The target is a DUF6881 domain-containing protein from Paenibacillaceae, and the sequence used here may be just one domain of it. Its binding site is built mostly from loops, with some strand residues, and combines hydrophobic patches with a largely acidic stretch.

Target sequence: MRYIAVEWLWYRFPDRYEINDSLPVKIYSEINELGEEIRKIEFFLNGKVGFASSEISYCEVEQTETELSDQVIPELDVIDESGGTTDFVIGITKEYFEQIWQVIVDTIKK

Starting minibinder, 71 residues: GSAYNEIAAFLLREHMLKNYKIARRKGKTSVSLEDAEKMMAKLLKKLLKHGGDQETMLDYLKEFRDFLINN

The two are predicted to dock like this:
Amino acid sequence: MRYIAVEWLWYRFPDRYEINDSLPVKIYSEINELGEEIRKIEFFLNGKVGFASSEISYCEVEQTETELSDQVIPELDVIDESGGTTDFVIGITKEYFEQIWQVIVDTIKK
Amino acid sequence: GSAYNEIAAFLLREHMLKNYKIARRKGKTSVSLEDAEKMMAKLLKKLLKHGGDQETMLDYLKEFRDFLINN
């Protein structure tokens, strides 16, 4: 089982792409040994969130859905924090992912 | 390296597909899924061939969005 965090900084370049509140800014993924995403958490620019698993899904952003990826997620072979070309993807712990998952799911269930 | 380009391609495809689904839901595009997938494949091929940083990925994402709106 792998756990990754992705932060694509698209919102820092509004002159290249207009701000779109329906695109995520942070994505947390739980990935099995076959490279399949089995849980996902999406954070949006306005503080809204979405989550997905095989059994439940929900997204606070009305115009979109949070869905598990239909692709095999690549392995993280190299992270070059000084080079900047891989600065948007990092490995995280299961414990960190689980904490976020529980908080988000508990908050959304109301 | 090639691991970076694979991650970049994965992310770009995920975001293009999300843009497509949003545009369909809002009635902002008549592009079929098949045609959207052909355009995504074209842009991903460019990314993998030429490499890309986050800004280049945004240029392709914008090109895809413009394709959806103009068709």
């Amino acid at each position: 089982m792998r756990y990754i965090a992705v932060e694509w900084l698209w919102y820092r370049f509004p002159d290249r792409y207009e701000i779109n509140d329906s695109l995520p800014v942070k994505i947390y993924s739980e990935i099995n040994e076959l490279g399949e995403e089995i849980r996902k958490i999406e954070f949006f620019l306005n503080g809204k969130v979405g989550f997905a698993s095989s059994e439940i899904s929900y997204c606070e952003v009305e115009q979109t859905e949070t869905e598990l990826s239909d692709q095999v997620i690549p392995e993280l072979d190299v992270i070059d924090e000084s080079g900047g070309t891989t600065d948007f993807v990092i490995g995280i712990t299961k414990e960190y992912f689980e904490q976020i998952w529980q908080v988000i799911v508990d908050t959304i269930k109301k | 390296g090639s691991a970076y380009n694979e991650i970049a391609a994965f992310l770009l495809r995920e975001h293009m597909l999300k843009n497509y689904k949003i545009a369909r839901r809002k009635g902002k595009t008549s592009v079929s899924l098949e045609d959207a997938e052909k355009m995504m494949a074209k842009l991903l091929k460019k990314l993998l061939k030429h490499g890309g940083d986050q800004e280049t990925m945004l240029d392709y994402l914008k090109e895809f969005r413009d394709f959806l709106i103009n068709n």

None of these binders has been made or assayed, so all structures and outcomes are computed predictions.

Binder helix 1 runs from the target's hydrophobic P74, L76, F88 and V89 to its acidic E42, E65 and E67. Binder helix 3 lies against the target's aromatic W8, W10, F13 and Y17. Each variant is made from, and compared with, the baseline, meaning the best design up to that point. Replacements always name binder residues.

R13->Q + K26->Y underperforms the starting design in silico. Both positions are on helix 1, where R13 forms a salt bridge with target D70 and rests on Q71, while K26 lies against target Q63. The variant cannot be placed reliably on the target. Removing positive charge opposite an acidic surface may be costly, but the two effects cannot be separated.

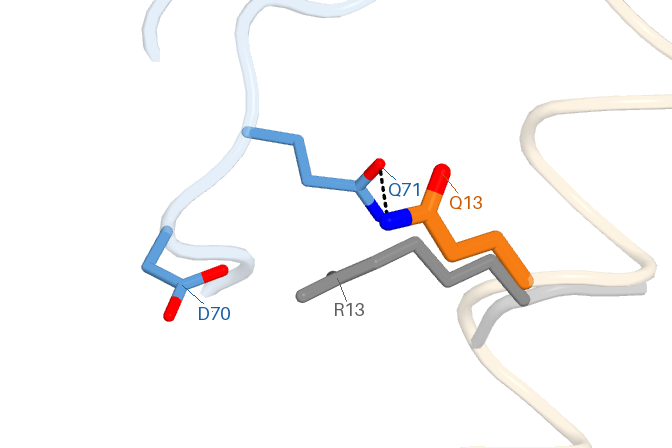
R13->Q beside target D70 and Q71, with the old side chain in gray, the new one in orange and target residues in blue. Dashes in these pictures mark polar contacts in a single prediction; the text counts only contacts that most of the models share.

Y4->W is inferior by the score. Near the beginning of helix 1, the tyrosine contacts target T85, T86 and F88 and hydrogen-bonds to the T85 backbone. With tryptophan, no dependable binding arrangement emerges. The larger ring may fit this loop poorly, though there are no new contacts to confirm that.

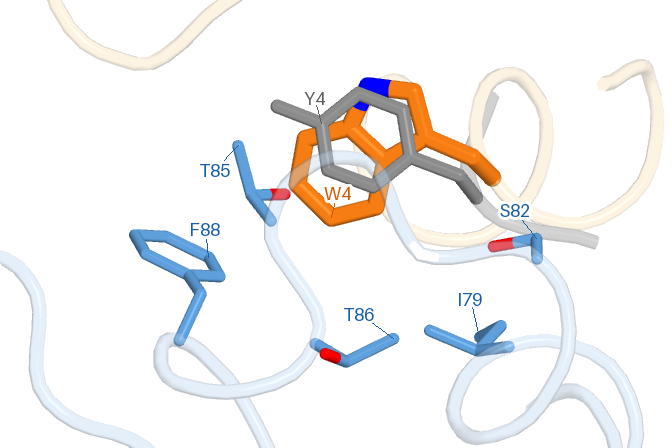
Y4->W with target I79, S82, T85, T86 and F88.

I7->F + L58->V outperforms the starting design in silico and becomes the baseline. On helix 1, phenylalanine keeps the isoleucine's contacts with target P74, L76 and V89 and also reaches I4, V6 and F88. On helix 3, valine stays against target W10, F13 and Y17 while exchanging W8 for R16. Fuller occupation of the hydrophobic pocket by the ring is a plausible explanation, although the valine may also contribute.

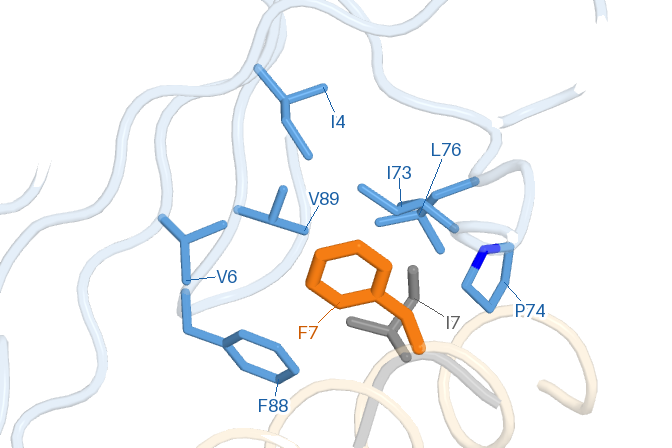
I7->F among target I4, V6, P74, L76, F88 and V89.

With Y4->L + L61->F, the design underperforms in silico. In this baseline, binder Y4 hydrogen-bonds to target D87 and leans on F88, whereas leucine meets T85 and T86 instead. Position 61, on helix 3, keeps target Y17 but trades W8 for L23, and binder N19 loses its hydrogen bond to target Y17. Either disturbance could account for the decline.

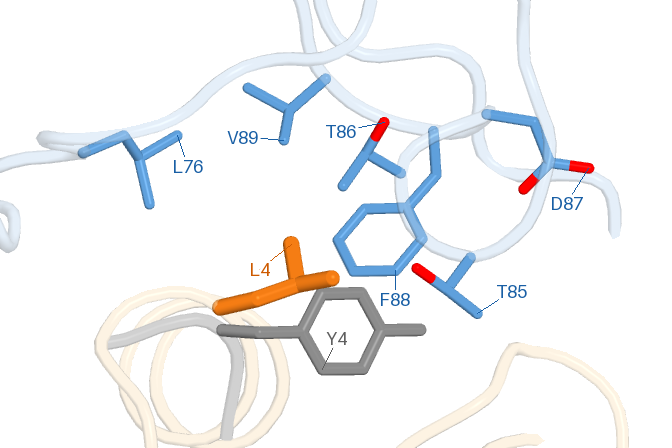
Y4->L near target T85, T86, D87 and F88.

By the score, F10->L + V58->W is inferior to the baseline. On helix 1, F10 spans target S69, Q71, I73 and P74, of which the smaller leucine retains Q71 and I73. Tryptophan at 58 gains target W8 and L23 but leaves R16 and Y17, and binder F7 slips off target F88. Reduced coverage at one position and excess bulk at the other are both possible causes.

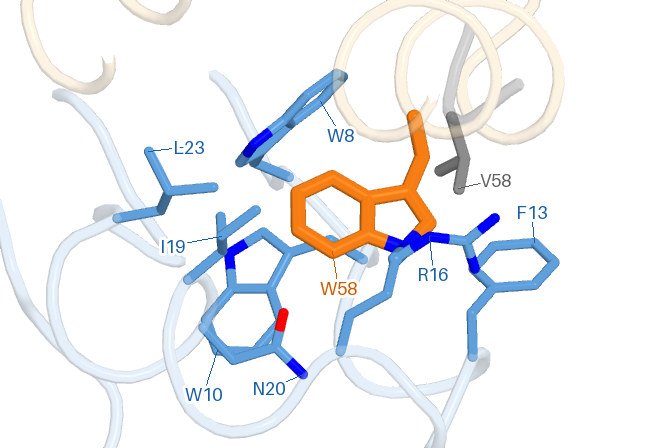
V58->W among target W8, W10, F13, R16 and L23.

R65->A performs about level with the baseline in silico and is not carried forward. The helix 3 arginine lies against target Y17 and forms a salt bridge with E18, while alanine only grazes Y17. This suggests that the salt bridge brings little net benefit, as is common for charge pairs that water can readily solvate.

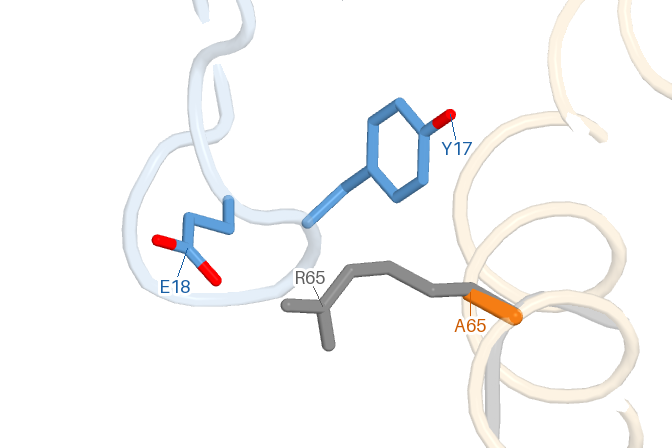
R65->A beside target Y17 and E18.

K62->Y underperforms by a wide margin in silico. The lysine on helix 3 contacts target R16, whereas tyrosine settles against Y17 and hydrogen-bonds to the E18 backbone. Meanwhile, binder N19 loses its hold on target Y17 and L23, and binder I22 separates from target S22. The ring appears to make its own contacts at the expense of those from helix 1.

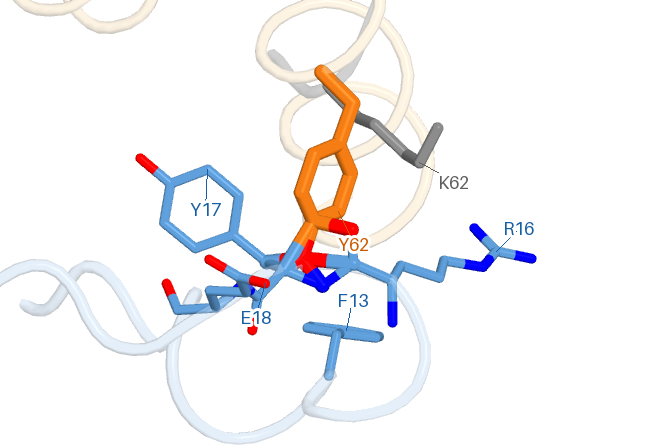
K62->Y with target F13, R16, Y17 and E18.

F7->K comes out inferior by the score. Of the hydrophobic target residues surrounding the phenylalanine, lysine keeps only L76, and its charged tip pairs with target D80. That salt bridge apparently cannot compensate for withdrawing a large nonpolar side chain from the pocket.

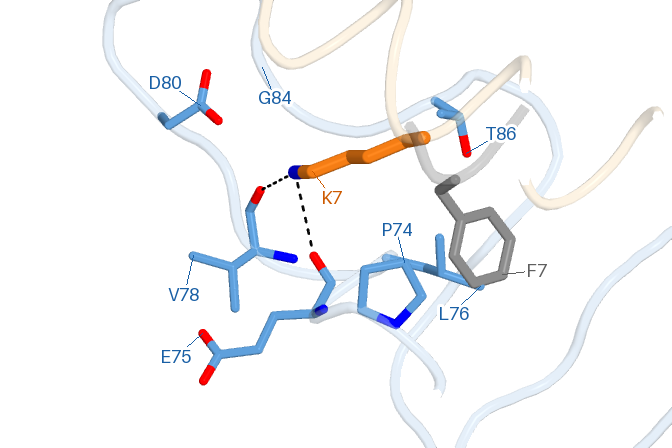
F7->K near target P74, L76 and D80.

R65->D is superior by the score and joins the baseline. Aspartate gives up the salt bridge with target E18 but stays against Y17 and now hydrogen-bonds to it. Hydrogen bonds also appear between binder N19 and target N20, and between the binder's Q54 backbone and target W8. Since alanine here changes little, the gain probably comes from what aspartate adds, a short acceptor suited to the tyrosine, more than from removing arginine.

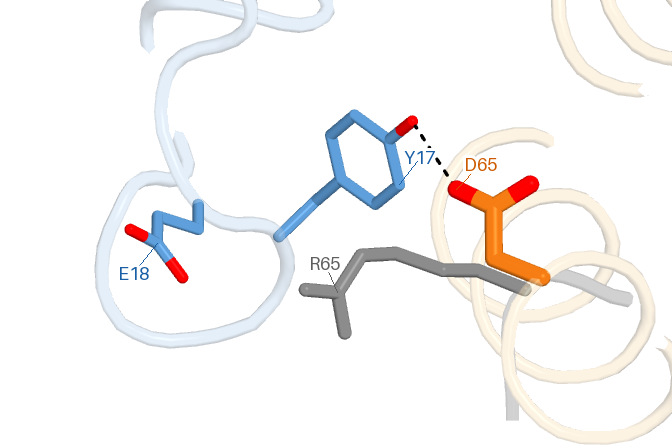
R65->D beside target Y17 and E18.

K26->L leaves the score essentially unchanged, so the baseline keeps lysine. Either side chain rests on target Q63, which suggests that this contact does not need a charge. Elsewhere, binder L11 and M57 gain contact with target F88, while the hydrogen bond from the binder's Q54 backbone disappears.

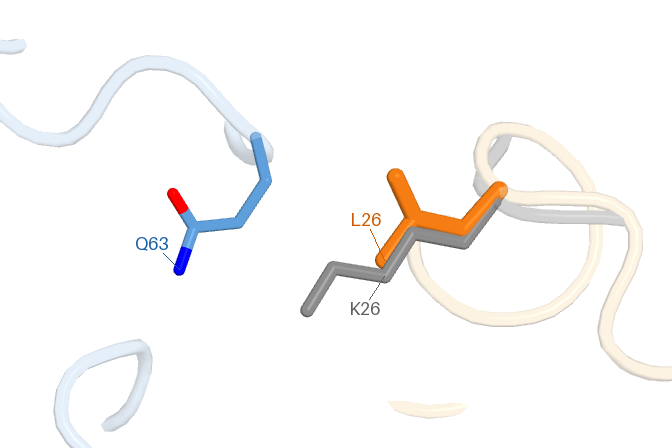
K26->L next to target Q63.

In silico, L12->S + L61->Y underperforms the baseline. L12 on helix 1 only brushes target W8, and serine has no consistent partner. Tyrosine at 61 keeps target Y17 but shifts from W8 to W10, and binder Q54 also loses W8. A looser grip on that tryptophan could be responsible, as could serine's weaker support of the binder's own helix.

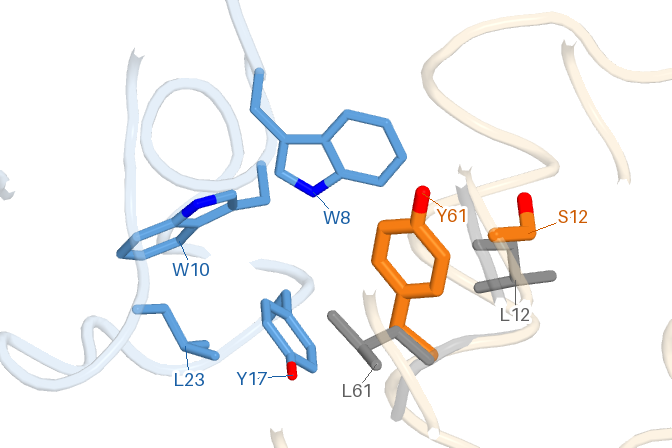
L12->S + L61->Y with target W8, W10, Y17 and L23.

I22->V + Q54->T outperforms the baseline in silico, and both replacements are carried forward. Valine on helix 1 touches target S22 as well as T64. On helix 3, threonine gives up glutamine's hydrogen bonds to the target's L9 and D87 backbones and sits against W8 and F13, while binder L11 regains target F88. Compact side chains may let the helices seat better, but neither replacement can be credited alone.

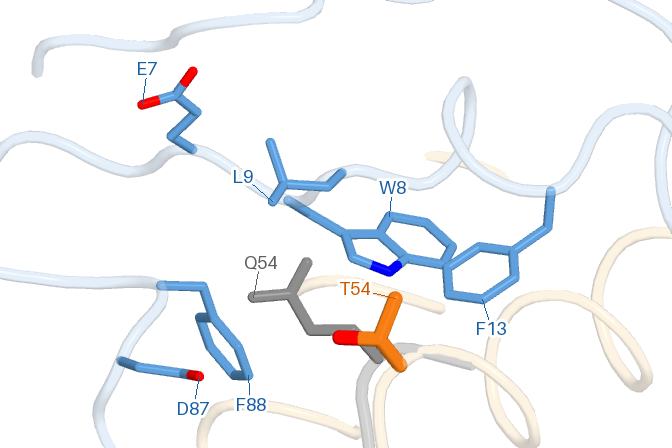
Q54->T among target W8, L9, F13, D87 and F88.

E14->Q + L61->R is far inferior by the score. On helix 1, E14 forms a salt bridge with target K40 and a hydrogen bond with S69, despite sitting near the like-charged D70. Glutamine hydrogen-bonds to D70 but loses both original partners. Arginine at 61 leaves target W8 and pairs with D87, and binder Y4 and F7 both lose target F88. The broken charge pair and the new charge beside aromatic residues may each do harm.

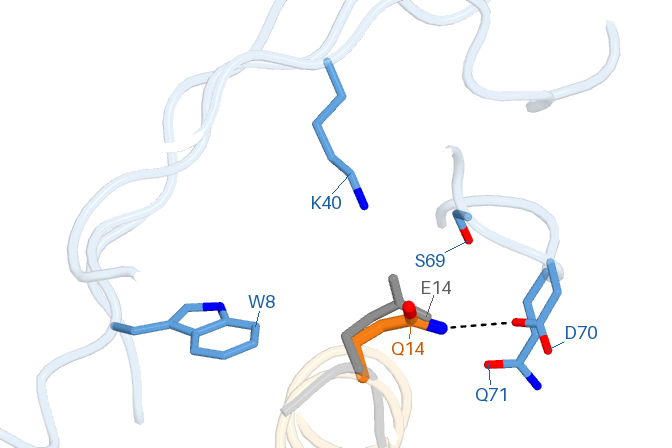
E14->Q near target K40, S69, D70 and Q71.

F7->A + V22->I underperforms heavily in silico. Alanine reaches only target L76 and I79, leaving most of the phenylalanine's pocket unoccupied, and the neighboring binder residues E6, F10 and L11 also lose contacts. Isoleucine at 22 meets target S22 and T64 just as valine does. The contacts therefore point toward position 7, although this pair does not isolate it.

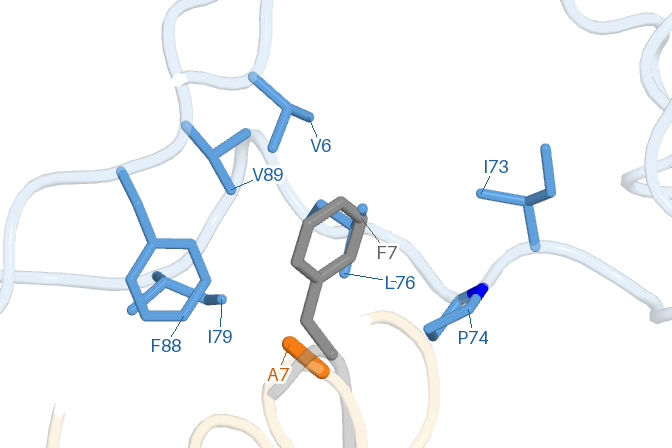
F7->A among target V6, P74, L76, I79, F88 and V89.

Y4->F is on a par with the baseline by the score, and tyrosine stays. Phenylalanine keeps the contact with target F88 and loses the one with T85. The hydroxyl thus seems dispensable. Alongside the tryptophan variant and the paired leucine variant, this suggests that a six-membered aromatic ring suits the position.

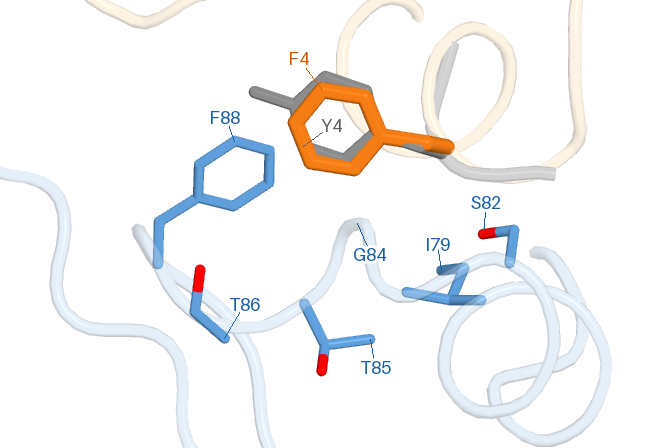
Y4->F near target T85, T86 and F88.

The combination F7->R + F10->Y underperforms in silico. Arginine keeps target V89, touches I79 and forms a salt bridge with D87, but leaves the rest of the pocket. Tyrosine at 10 preserves most of the phenylalanine's packing and adds a backbone hydrogen bond to target Q71. As with lysine, a charge at position 7 is the likelier liability, though the tyrosine's share is unknown.

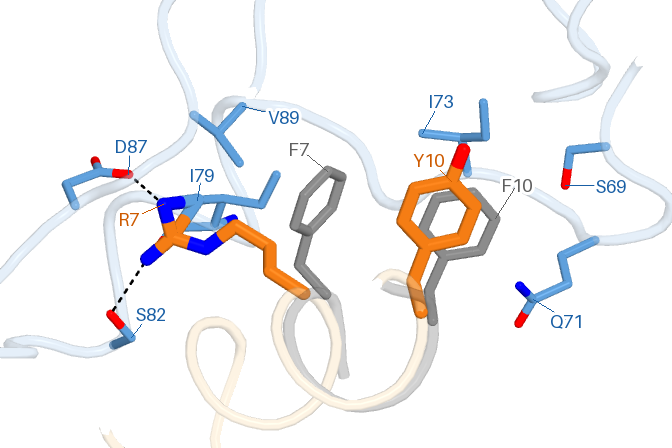
F7->R + F10->Y with target S69, Q71, I73, I79, D87 and V89.

For F7->K + L11->R, the result is far inferior by the score. In the baseline, F7 and L11 sit a turn apart on helix 1, with L11 covering target V6, W8 and F88. The variant yields no trustworthy placement, so its contacts cannot be read. Putting two charges on this nonpolar face probably removes much of what anchors the helix.

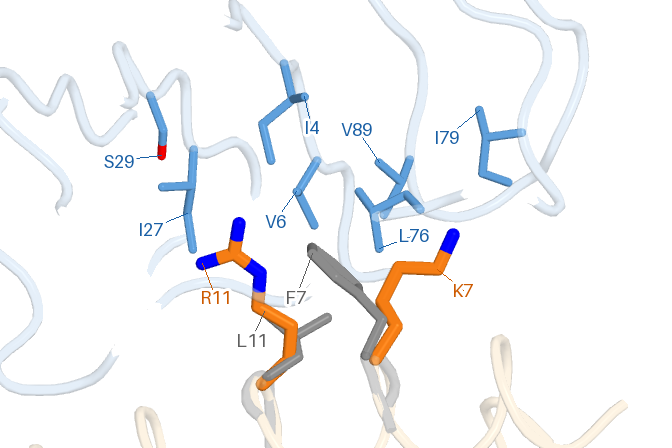
F7->K + L11->R among target I4, V6, I27, L76, I79 and V89.

The best design overall carries I7->F + I22->V + Q54->T + L58->V + R65->D. It outperforms the starting design by a large margin in silico, and its interface is predicted with confidence.

Final sequence: GSAYNEFAAFLLREHMLKNYKVARRKGKTSVSLEDAEKMMAKLLKKLLKHGGDTETMVDYLKEFDDFLINN

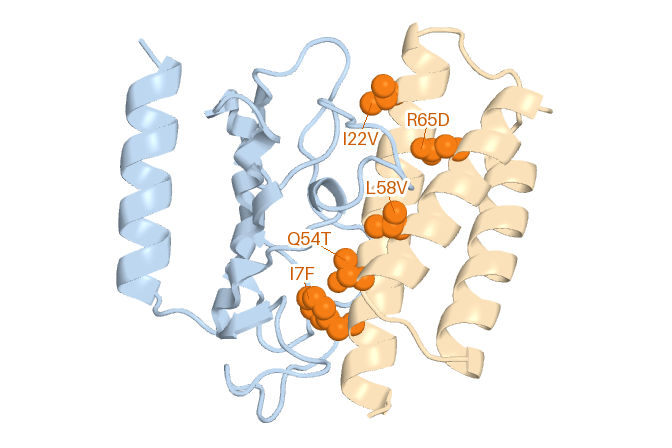
The final complex, with the target in pale blue, the binder in pale orange and side chains that differ from the start as orange spheres.

Against this target, the predictions favor a hydrophobic face on binder helix 1. Its center is phenylalanine at 7, filling the pocket formed by target I4, V6, P74, L76, F88 and V89, with F10, L11 and either tyrosine or phenylalanine at 4 around it. Further along, the best model pairs binder R13, E14, K18, K21 and R25 with target D70, K40, E42, E67 and E65, respectively, although no variant isolates these pairs. Binder position 22 suits valine, and 26 accepts lysine or leucine.

On helix 3, the predictions favor modest side chains against the target's aromatic cluster: threonine at 54 and valine at 58, each supported only as part of a pair, leucine at 61, and aspartate at 65 to hydrogen-bond with target Y17. They argue against a charged or very small residue at binder position 7, tryptophan at 4 and tyrosine at 62. More tentatively, they disfavor large rings at 58 or 61 and positive charges at 11 or 61. In these models, a new salt bridge is a poor trade for lost hydrophobic packing.